# Side-chain swaps in a nanobody against CysB

Target, the gammaproteobacterial transcriptional regulator CysB (possibly a single domain): MALHMHQGSPMQIAEMAADGTVDFAIATEALEQFSDLVMMPCYRWNRCVVVPQGHPLTKVPKLTLELLAEYPIVTYVFGFTGRSKLDEAFSHRGLVPKVVFTAADADVIKTYVRLNLGVGIVARMAVDEEVDSDLVVLDASDLFESSVTKIAFRRGTFLRGFMCDFIEKFAPHLTREVMAKAIQCHNKQEMEELFANVELPVH

Starting nanobody: QVQLAESGGGLVQPGGSLRLSCSASGGYSLILGMGWYRQAPGKQRELVASISLIGAGYTNYADSVKGRFTISRDNVEKRVYLEMNNLKPEDTAVYYCNAPIRRGNYWGQGTQVTVSS

Backbone model:
Amino acid sequence: MALHMHQGSPMQIAEMAADGTVDFAIATEALEQFSDLVMMPCYRWNRCVVVPQGHPLTKVPKLTLELLAEYPIVTYVFGFTGRSKLDEAFSHRGLVPKVVFTAADADVIKTYVRLNLGVGIVARMAVDEEVDSDLVVLDASDLFESSVTKIAFRRGTFLRGFMCDFIEKFAPHLTREVMAKAIQCHNKQEMEELFANVELPVH
Amino acid sequence: QVQLAESGGGLVQPGGSLRLSCSASGGYSLILGMGWYRQAPGKQRELVASISLIGAGYTNYADSVKGRFTISRDNVEKRVYLEMNNLKPEDTAVYYCNAPIRRGNYWGQGTQVTVSS
Repeated sequence: MALHMHQGSPMQIAEMAADGTVDFAIATEALEQFSDLVMMPCYRWNRCVVVPQGHPLTKVPKLTLELLAEYPIVTYVFGFTGRSKLDEAFSHRGLVPKVVFTAADADVIKTYVRLNLGVGIVARMAVDEEVDSDLVVLDASDLFESSVTKIAFRRGTFLRGFMCDFIEKFAPHLTREVMAKAIQCHNKQEMEELFANVELPVH
Repeated sequence: QVQLAESGGGLVQPGGSLRLSCSASGGYSLILGMGWYRQAPGKQRELVASISLIGAGYTNYADSVKGRFTISRDNVEKRVYLEMNNLKPEDTAVYYCNAPIRRGNYWGQGTQVTVSS
């Protein structure tokens, strides 16, 4: 039995899971818009800022949202990969970031950063120390709220054994027992209570 | 495999102009952006200008060439150009076309630009 992977916007993927076109979806956003989804947290992650060598931001003592707003920014498309948390941070400070290019894929963002076409804002885990050793990574975990990636399936879906095995390998705290309890949750509050004592991995 | 080839270099007098061309073969559609770098003898290679190949075609220039150089693209002919005007002796260098991608960083062989009386 093989897994078939579909890539798409978080909204498209969430819709496909909710209507049964796919068995489950993994996304940071959009899943909550569909009431028929059982949604389980997998991991928490933070953003970083990436710039080329010698960029002025590498020389500041402390990175701030005000400083970031002074530069052209390359980041995720609206509705992808926690873009809402980025927008909220700037909006809360009354700042309008100069977003000059957006992409669904961090590799595209990093390509534009390498060409000095903008300051990149990406998930920290999207930066590989070996492959991306030419980029300077600036920690931004105190500038943007962390995001949670969730796995979701349509309520009533029968998860076959290999799908449960995949989910548990992907997020070890999502055992068959935990998933069975998650299926019984009827609202966000019950789901939060189920995971209240679970410390998510931070990536 | 993407292959990049530069042309248009040469010897020119100060105040003169040159147009560099970079052709890409074997996968232009895989390239999201391209840059022109230059390297003078004994110096580090430096980014001179860059352009996005998708969307609105955003550009960036090194401070030393702003107002004198113009980068442009022709996605139909699969070329990127560098128009160099009001050339100065300090612009003398080998100019390289560059295309970073996910699994590689492609470079042309370089074309010599010499600005001298």

The site comprises the target's helical D107, V108, T111, Y112, R114 and L115, strand residue F101, and loop residues V100, D105, N116 and L117. Numbering runs sequentially along each chain rather than following an antibody scheme.

All structures and outcomes here are computed predictions, untested by experiment. Each round makes swaps in the nanobody and compares the result with the parent, the best design so far.

## Round 1

Q: Binder M34 (CDR1) grazes target L115. Binder S50 (CDR2) hydrogen-bonds to that residue's backbone and rests against target L115 and L117. Any predicted binding penalty from M34V+S50L?

A: Yes, a large one, and the parent stays. No reliable pose emerges. Leucine adds bulk and cannot make serine's side-chain hydrogen bond, a plausible cause, though this round cannot separate the swaps.

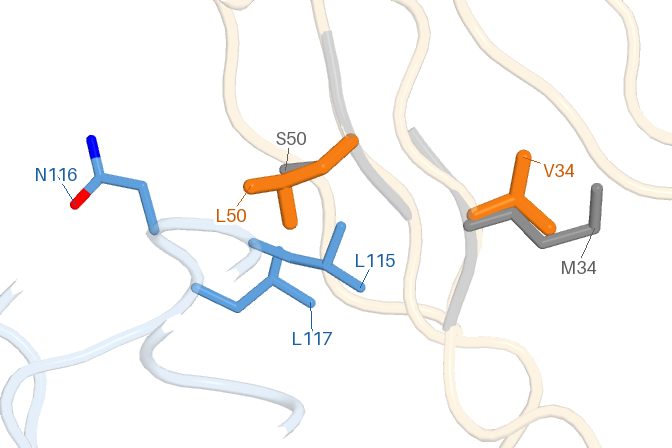
S50L+M34V overlaid on the parent's pose near target L115, N116 and L117, with old side chains gray, new ones orange and target residues blue. The close-ups each come from a single predicted structure, whose polar contacts are dashed; a bond that most other predictions lack is treated as absent in the text.

## Round 2

Q: Binder Y58 (CDR2) leans on target V100, while binder I101 (CDR3) has no lasting contact. Is Y58I+I101V a predicted upgrade for binding?

A: Yes, it's an upgrade, and both swaps carry forward. I58 keeps target V100 and adds L117, while binder V101 brushes target T111. A branched aliphatic group may suit the two greasy target side chains better than a ring, but neither swap is tested alone.

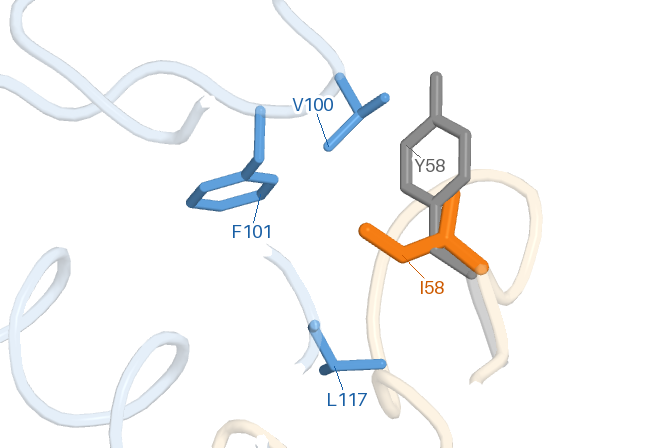
Y58I with target V100, F101 and L117.

## Round 3

Q: Binder S50 holds target L115 and L117, and binder I54 (CDR2) lies against target F101. True or false: S50R+I54L is predicted to outperform the parent in binding.

A: False, it would underperform badly, so the parent stands. The complex has no dependable placement. A long, charged arginine probably fits poorly beside two leucines, although I54L could contribute.

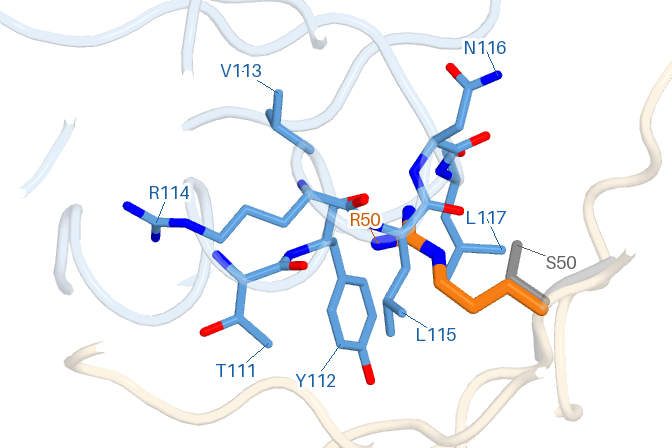
S50R overlaid on the parent's pose, with target T111 through L117.

## Round 4

Q: In CDR3, binder N98 skims target L115, and binder R102 forms a salt bridge with target D105 and touches D107. Should I expect N98Q+R102Y to boost binding?

A: No, expect a decline; both are dropped. Q98 and Y102 each hydrogen-bond to target R114, and binder Y37, S52 and I54 gain contacts. However, the salt bridge disappears, binder L32 leaves target Y112, and binder L47 leaves target L115. The new bonds apparently fail to repay those losses.

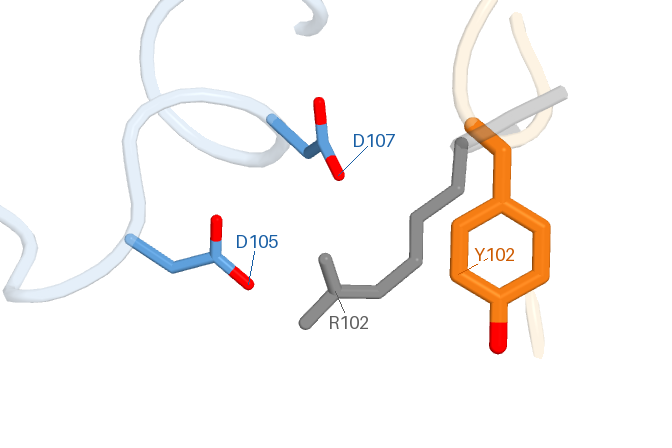
R102Y with target D105 and D107.

## Round 5

Q: In CDR1, binder G33 lightly touches target Y112 and L115, and binder G35 just reaches L115. Any predicted binding penalty from G33S+G35F?

A: Yes, a heavy one, and neither is kept. The model finds no convincing pose. Glycine has no side chain, so either replacement might crowd the target helix or disturb the nanobody's own fold.

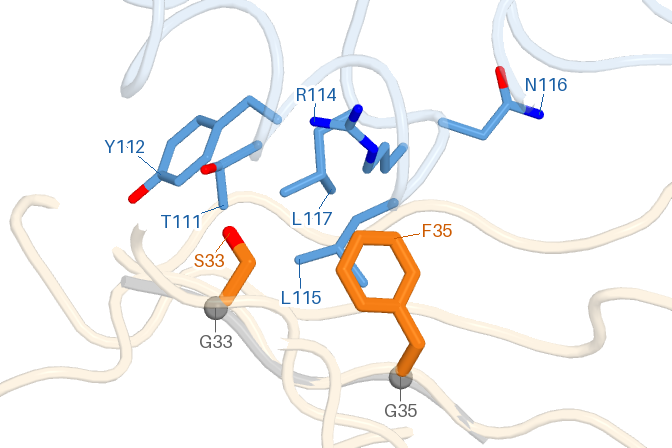
G33S+G35F overlaid on the parent's pose, with target T111, Y112 and R114 through L117.

## Round 6

Q: Binder S50 hydrogen-bonds to the backbone of target L115, next to L117. Is S50D a predicted upgrade for binding?

A: No, it's a steep downgrade with no trustworthy pose, and the parent remains. This time a single swap is responsible. Leucine, arginine and aspartate differ in charge, but all are larger than serine and lack its hydroxyl, suggesting that this spot needs a small hydrogen-bonding group.

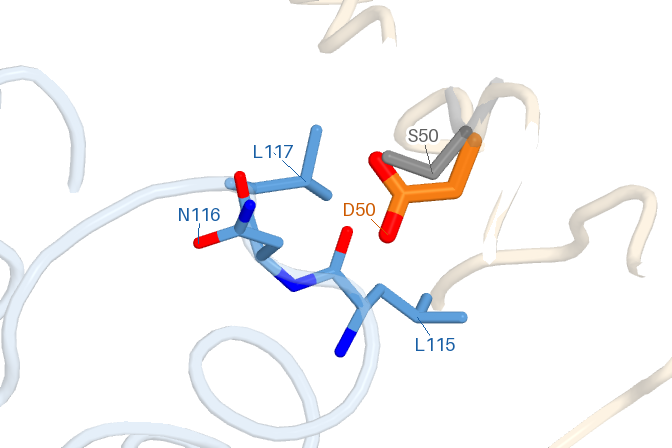
S50D overlaid on the parent's pose, with target L115, N116 and L117.

## Round 7

Q: Binder G33 grazes target Y112 and L115, while binder R102 pairs with target D105 and touches D107. True or false: G33P+R102K is predicted to outperform the parent in binding.

A: False, it would fall far short and is discarded. P33 meets target T111, Y112, L115 and L117, and CDR3 gains contacts with target R114. Yet K102 lies against target V131 with no salt bridge, binder L32 loses target Y112, and binder N60 loses its hydrogen bond to target N116. The interface seems to shift, and either swap could be the cause.

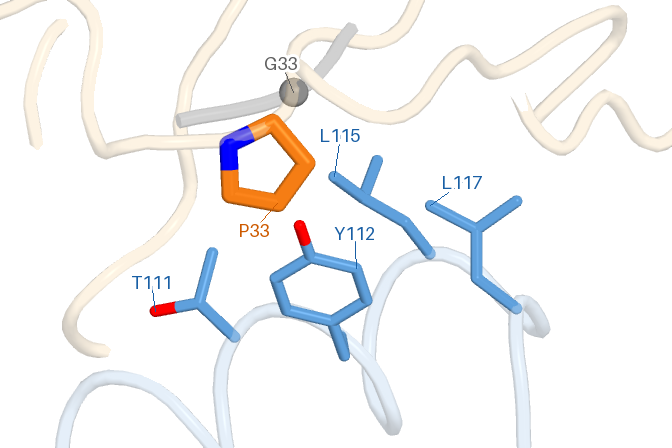
G33P with target T111, Y112, L115 and L117.

## Round 8

Q: Binder L32 (CDR1) nestles against target V108, T111 and Y112, and its backbone hydrogen-bonds to Y112. Should I expect L32M to boost binding?

A: No, expect essentially no change; leucine stays. M32 retains both interactions with target Y112 but gives up V108 and T111. The Y112 contacts may be the ones that matter most here.

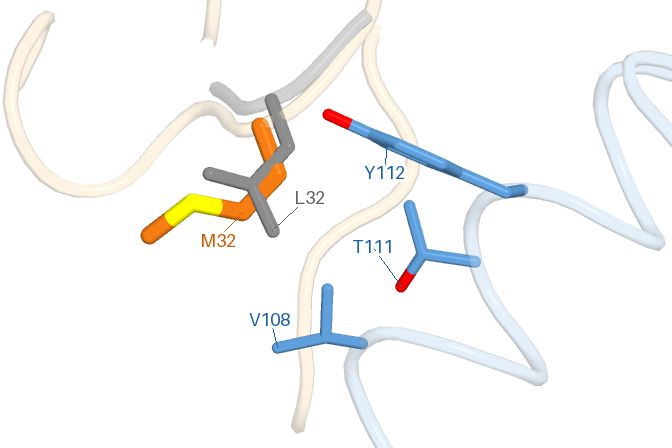
L32M with target V108, T111 and Y112.

## Round 9

Q: Binder G33 sits at the edge of target Y112 and L115, and binder T59 (CDR2) brushes target L117. Any predicted binding penalty from G33L+T59W?

A: Yes, a severe one, leaving the parent in place. No credible pose is found. Both swaps add bulk where space may be tight. All three G33 replacements fare badly, though each comes with a second swap.

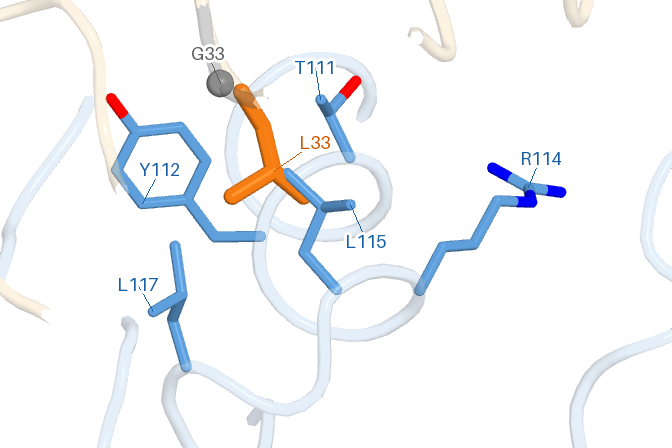
G33L overlaid on the parent's pose, with target T111, Y112, R114, L115 and L117.

## Round 10

Q: Binder G35 skims target L115, and binder R102 engages target D105 and D107. Is G35P+R102Y a predicted upgrade for binding?

A: No, it's a major downgrade, and both are dropped. The binding mode becomes uncertain. R102Y still allowed a pose in round 4, which casts suspicion on proline, whose ring restricts the backbone and removes a hydrogen-bond donor.

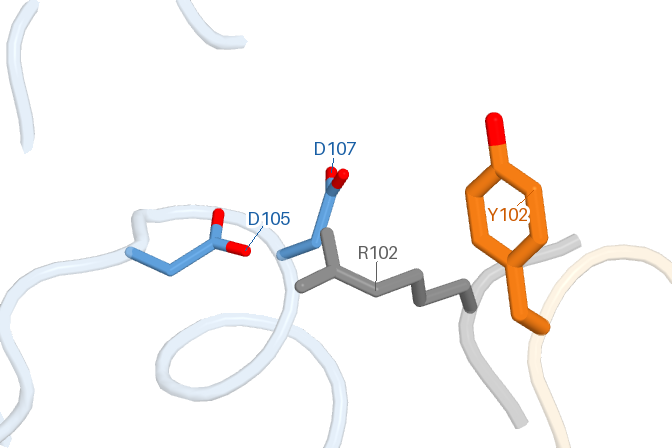
R102Y with target D105 and D107.

## Round 11

Q: Binder P100 (CDR3) presses against target T111 and L115. True or false: P100G is predicted to outperform the parent in binding.

A: True, it would outperform it, and it becomes the parent. G100 only grazes target T111, but the backbones of binder V101 and R102 now hydrogen-bond to that threonine, and binder R103 reaches target D107. Glycine's flexibility probably lets the loop settle along the helix.

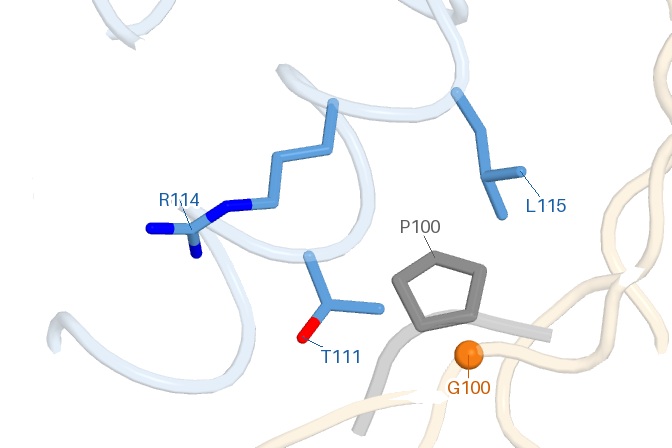
P100G with target T111, R114 and L115.

## Round 12

Q: Binder R103 (CDR3) lies against target D107 and forms a salt bridge with it. Should I expect R103G to boost binding?

A: No, expect about the same, so arginine stays. G103 makes only glancing contact with target D107 and T111. Binder R102 gains target V108, while the backbone hydrogen bonds from binder L32 and R102 vanish. The contacts do not explain why these losses cost so little.

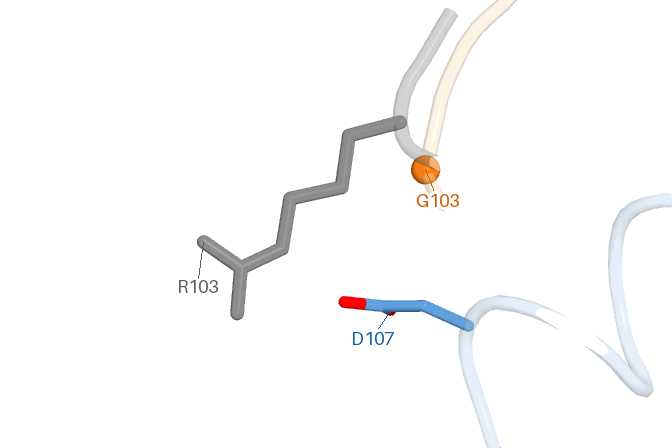
R103G with target D107.

## Round 13

Q: Binder M34 has only a faint contact with target L115. Any predicted binding penalty from M34V?

A: None, and no bonus either, so the parent is unchanged. V34 touches target L115 just as lightly. Although the parent has changed since round 1, this points to S50L as the likelier problem there.

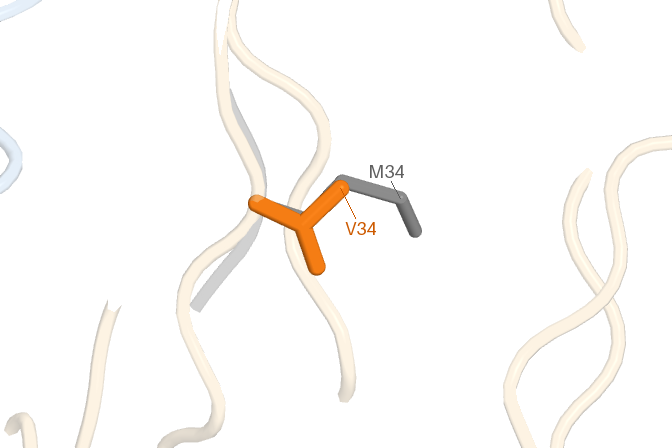
M34V, with no target residue near enough to draw.

## Round 14

Q: Binder I54 rests on target F101. Binder R102 forms salt bridges with target D105 and D107, and its backbone hydrogen-bonds to T111. Is I54L+R102S a predicted upgrade for binding?

A: No, it's a sideways move and is not adopted. L54 keeps target F101, while S102 merely brushes target D107 and T111. Binder R103 may cover the acidic patch, or the swaps may offset each other. Either way, R102 looks dispensable in this setting.

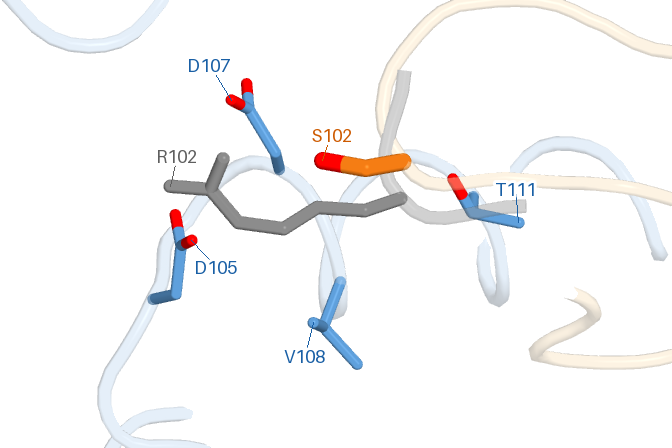
R102S with target D105, D107, V108 and T111.

## Round 15

Q: Binder G55 (CDR2) has no lasting contact, and the backbone of binder V101 hydrogen-bonds to target T111. True or false: G55D+V101T is predicted to outperform the parent in binding.

A: False, it would underperform, and the parent is kept. D55 meets target F101, T101 retains the backbone bond, and binder Y37 gains a hydrogen bond to target R114. However, binder R102 loses its bonds to target D107 and T111, and binder R103 no longer rests against D107. A charge beside a nonpolar ring or a displaced CDR3 could explain the decline.

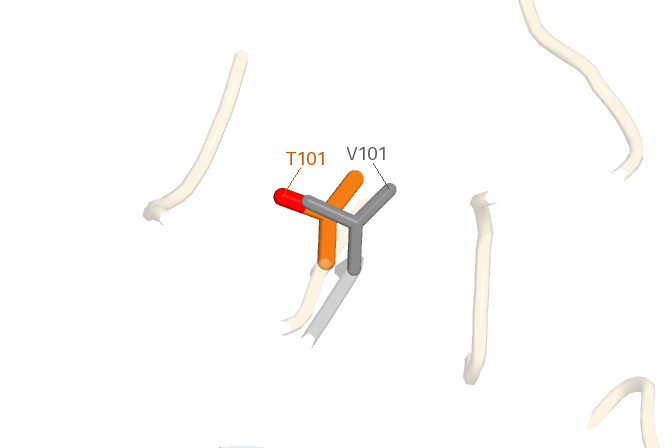
V101T, with no target residue near enough to draw.

## The best design

The best design carries Y58I+I101V+P100G. It is predicted to bind far better than the start, with moderate confidence in the modelled interface.

Final nanobody: QVQLAESGGGLVQPGGSLRLSCSASGGYSLILGMGWYRQAPGKQRELVASISLIGAGITNYADSVKGRFTISRDNVEKRVYLEMNNLKPEDTAVYYCNAGVRRGNYWGQGTQVTVSS

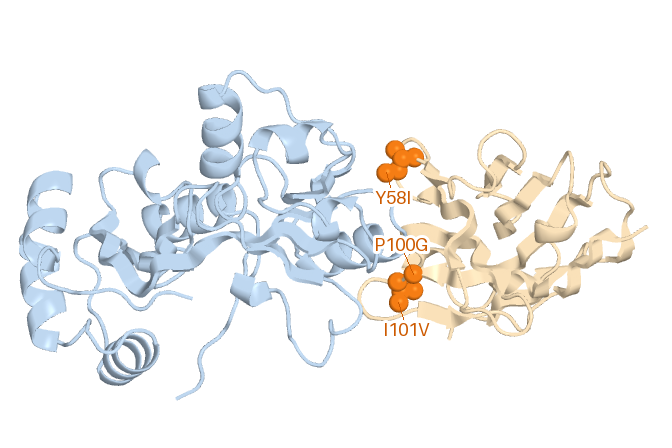
The final complex, with the target pale blue, the binder pale orange and side chains that differ from the start as orange spheres.

## What this target wants

The predictions favor a small hydroxyl side chain at binder position 50, hydrogen-bonding to the backbone of target L115. Around it they favor nonpolar contacts: binder L47 with target L115, leucine or methionine at binder 32 with target Y112, isoleucine or leucine at binder 54 with target F101, and binder I58 with target V100 and L117. Binder S52 and N60 add contacts with target Y112 and N116, respectively.

In CDR3, they favor glycine at 100, which appears to free the neighboring backbone to bond with target T111. Binder R102 and R103 complement target D105 and D107, though either can be lost at little predicted cost while the other remains.

They disfavor larger or charged residues at binder 50. Replacing binder G33 or G35, or placing tyrosine or lysine at binder 102, also looks risky, though that evidence comes only from paired swaps.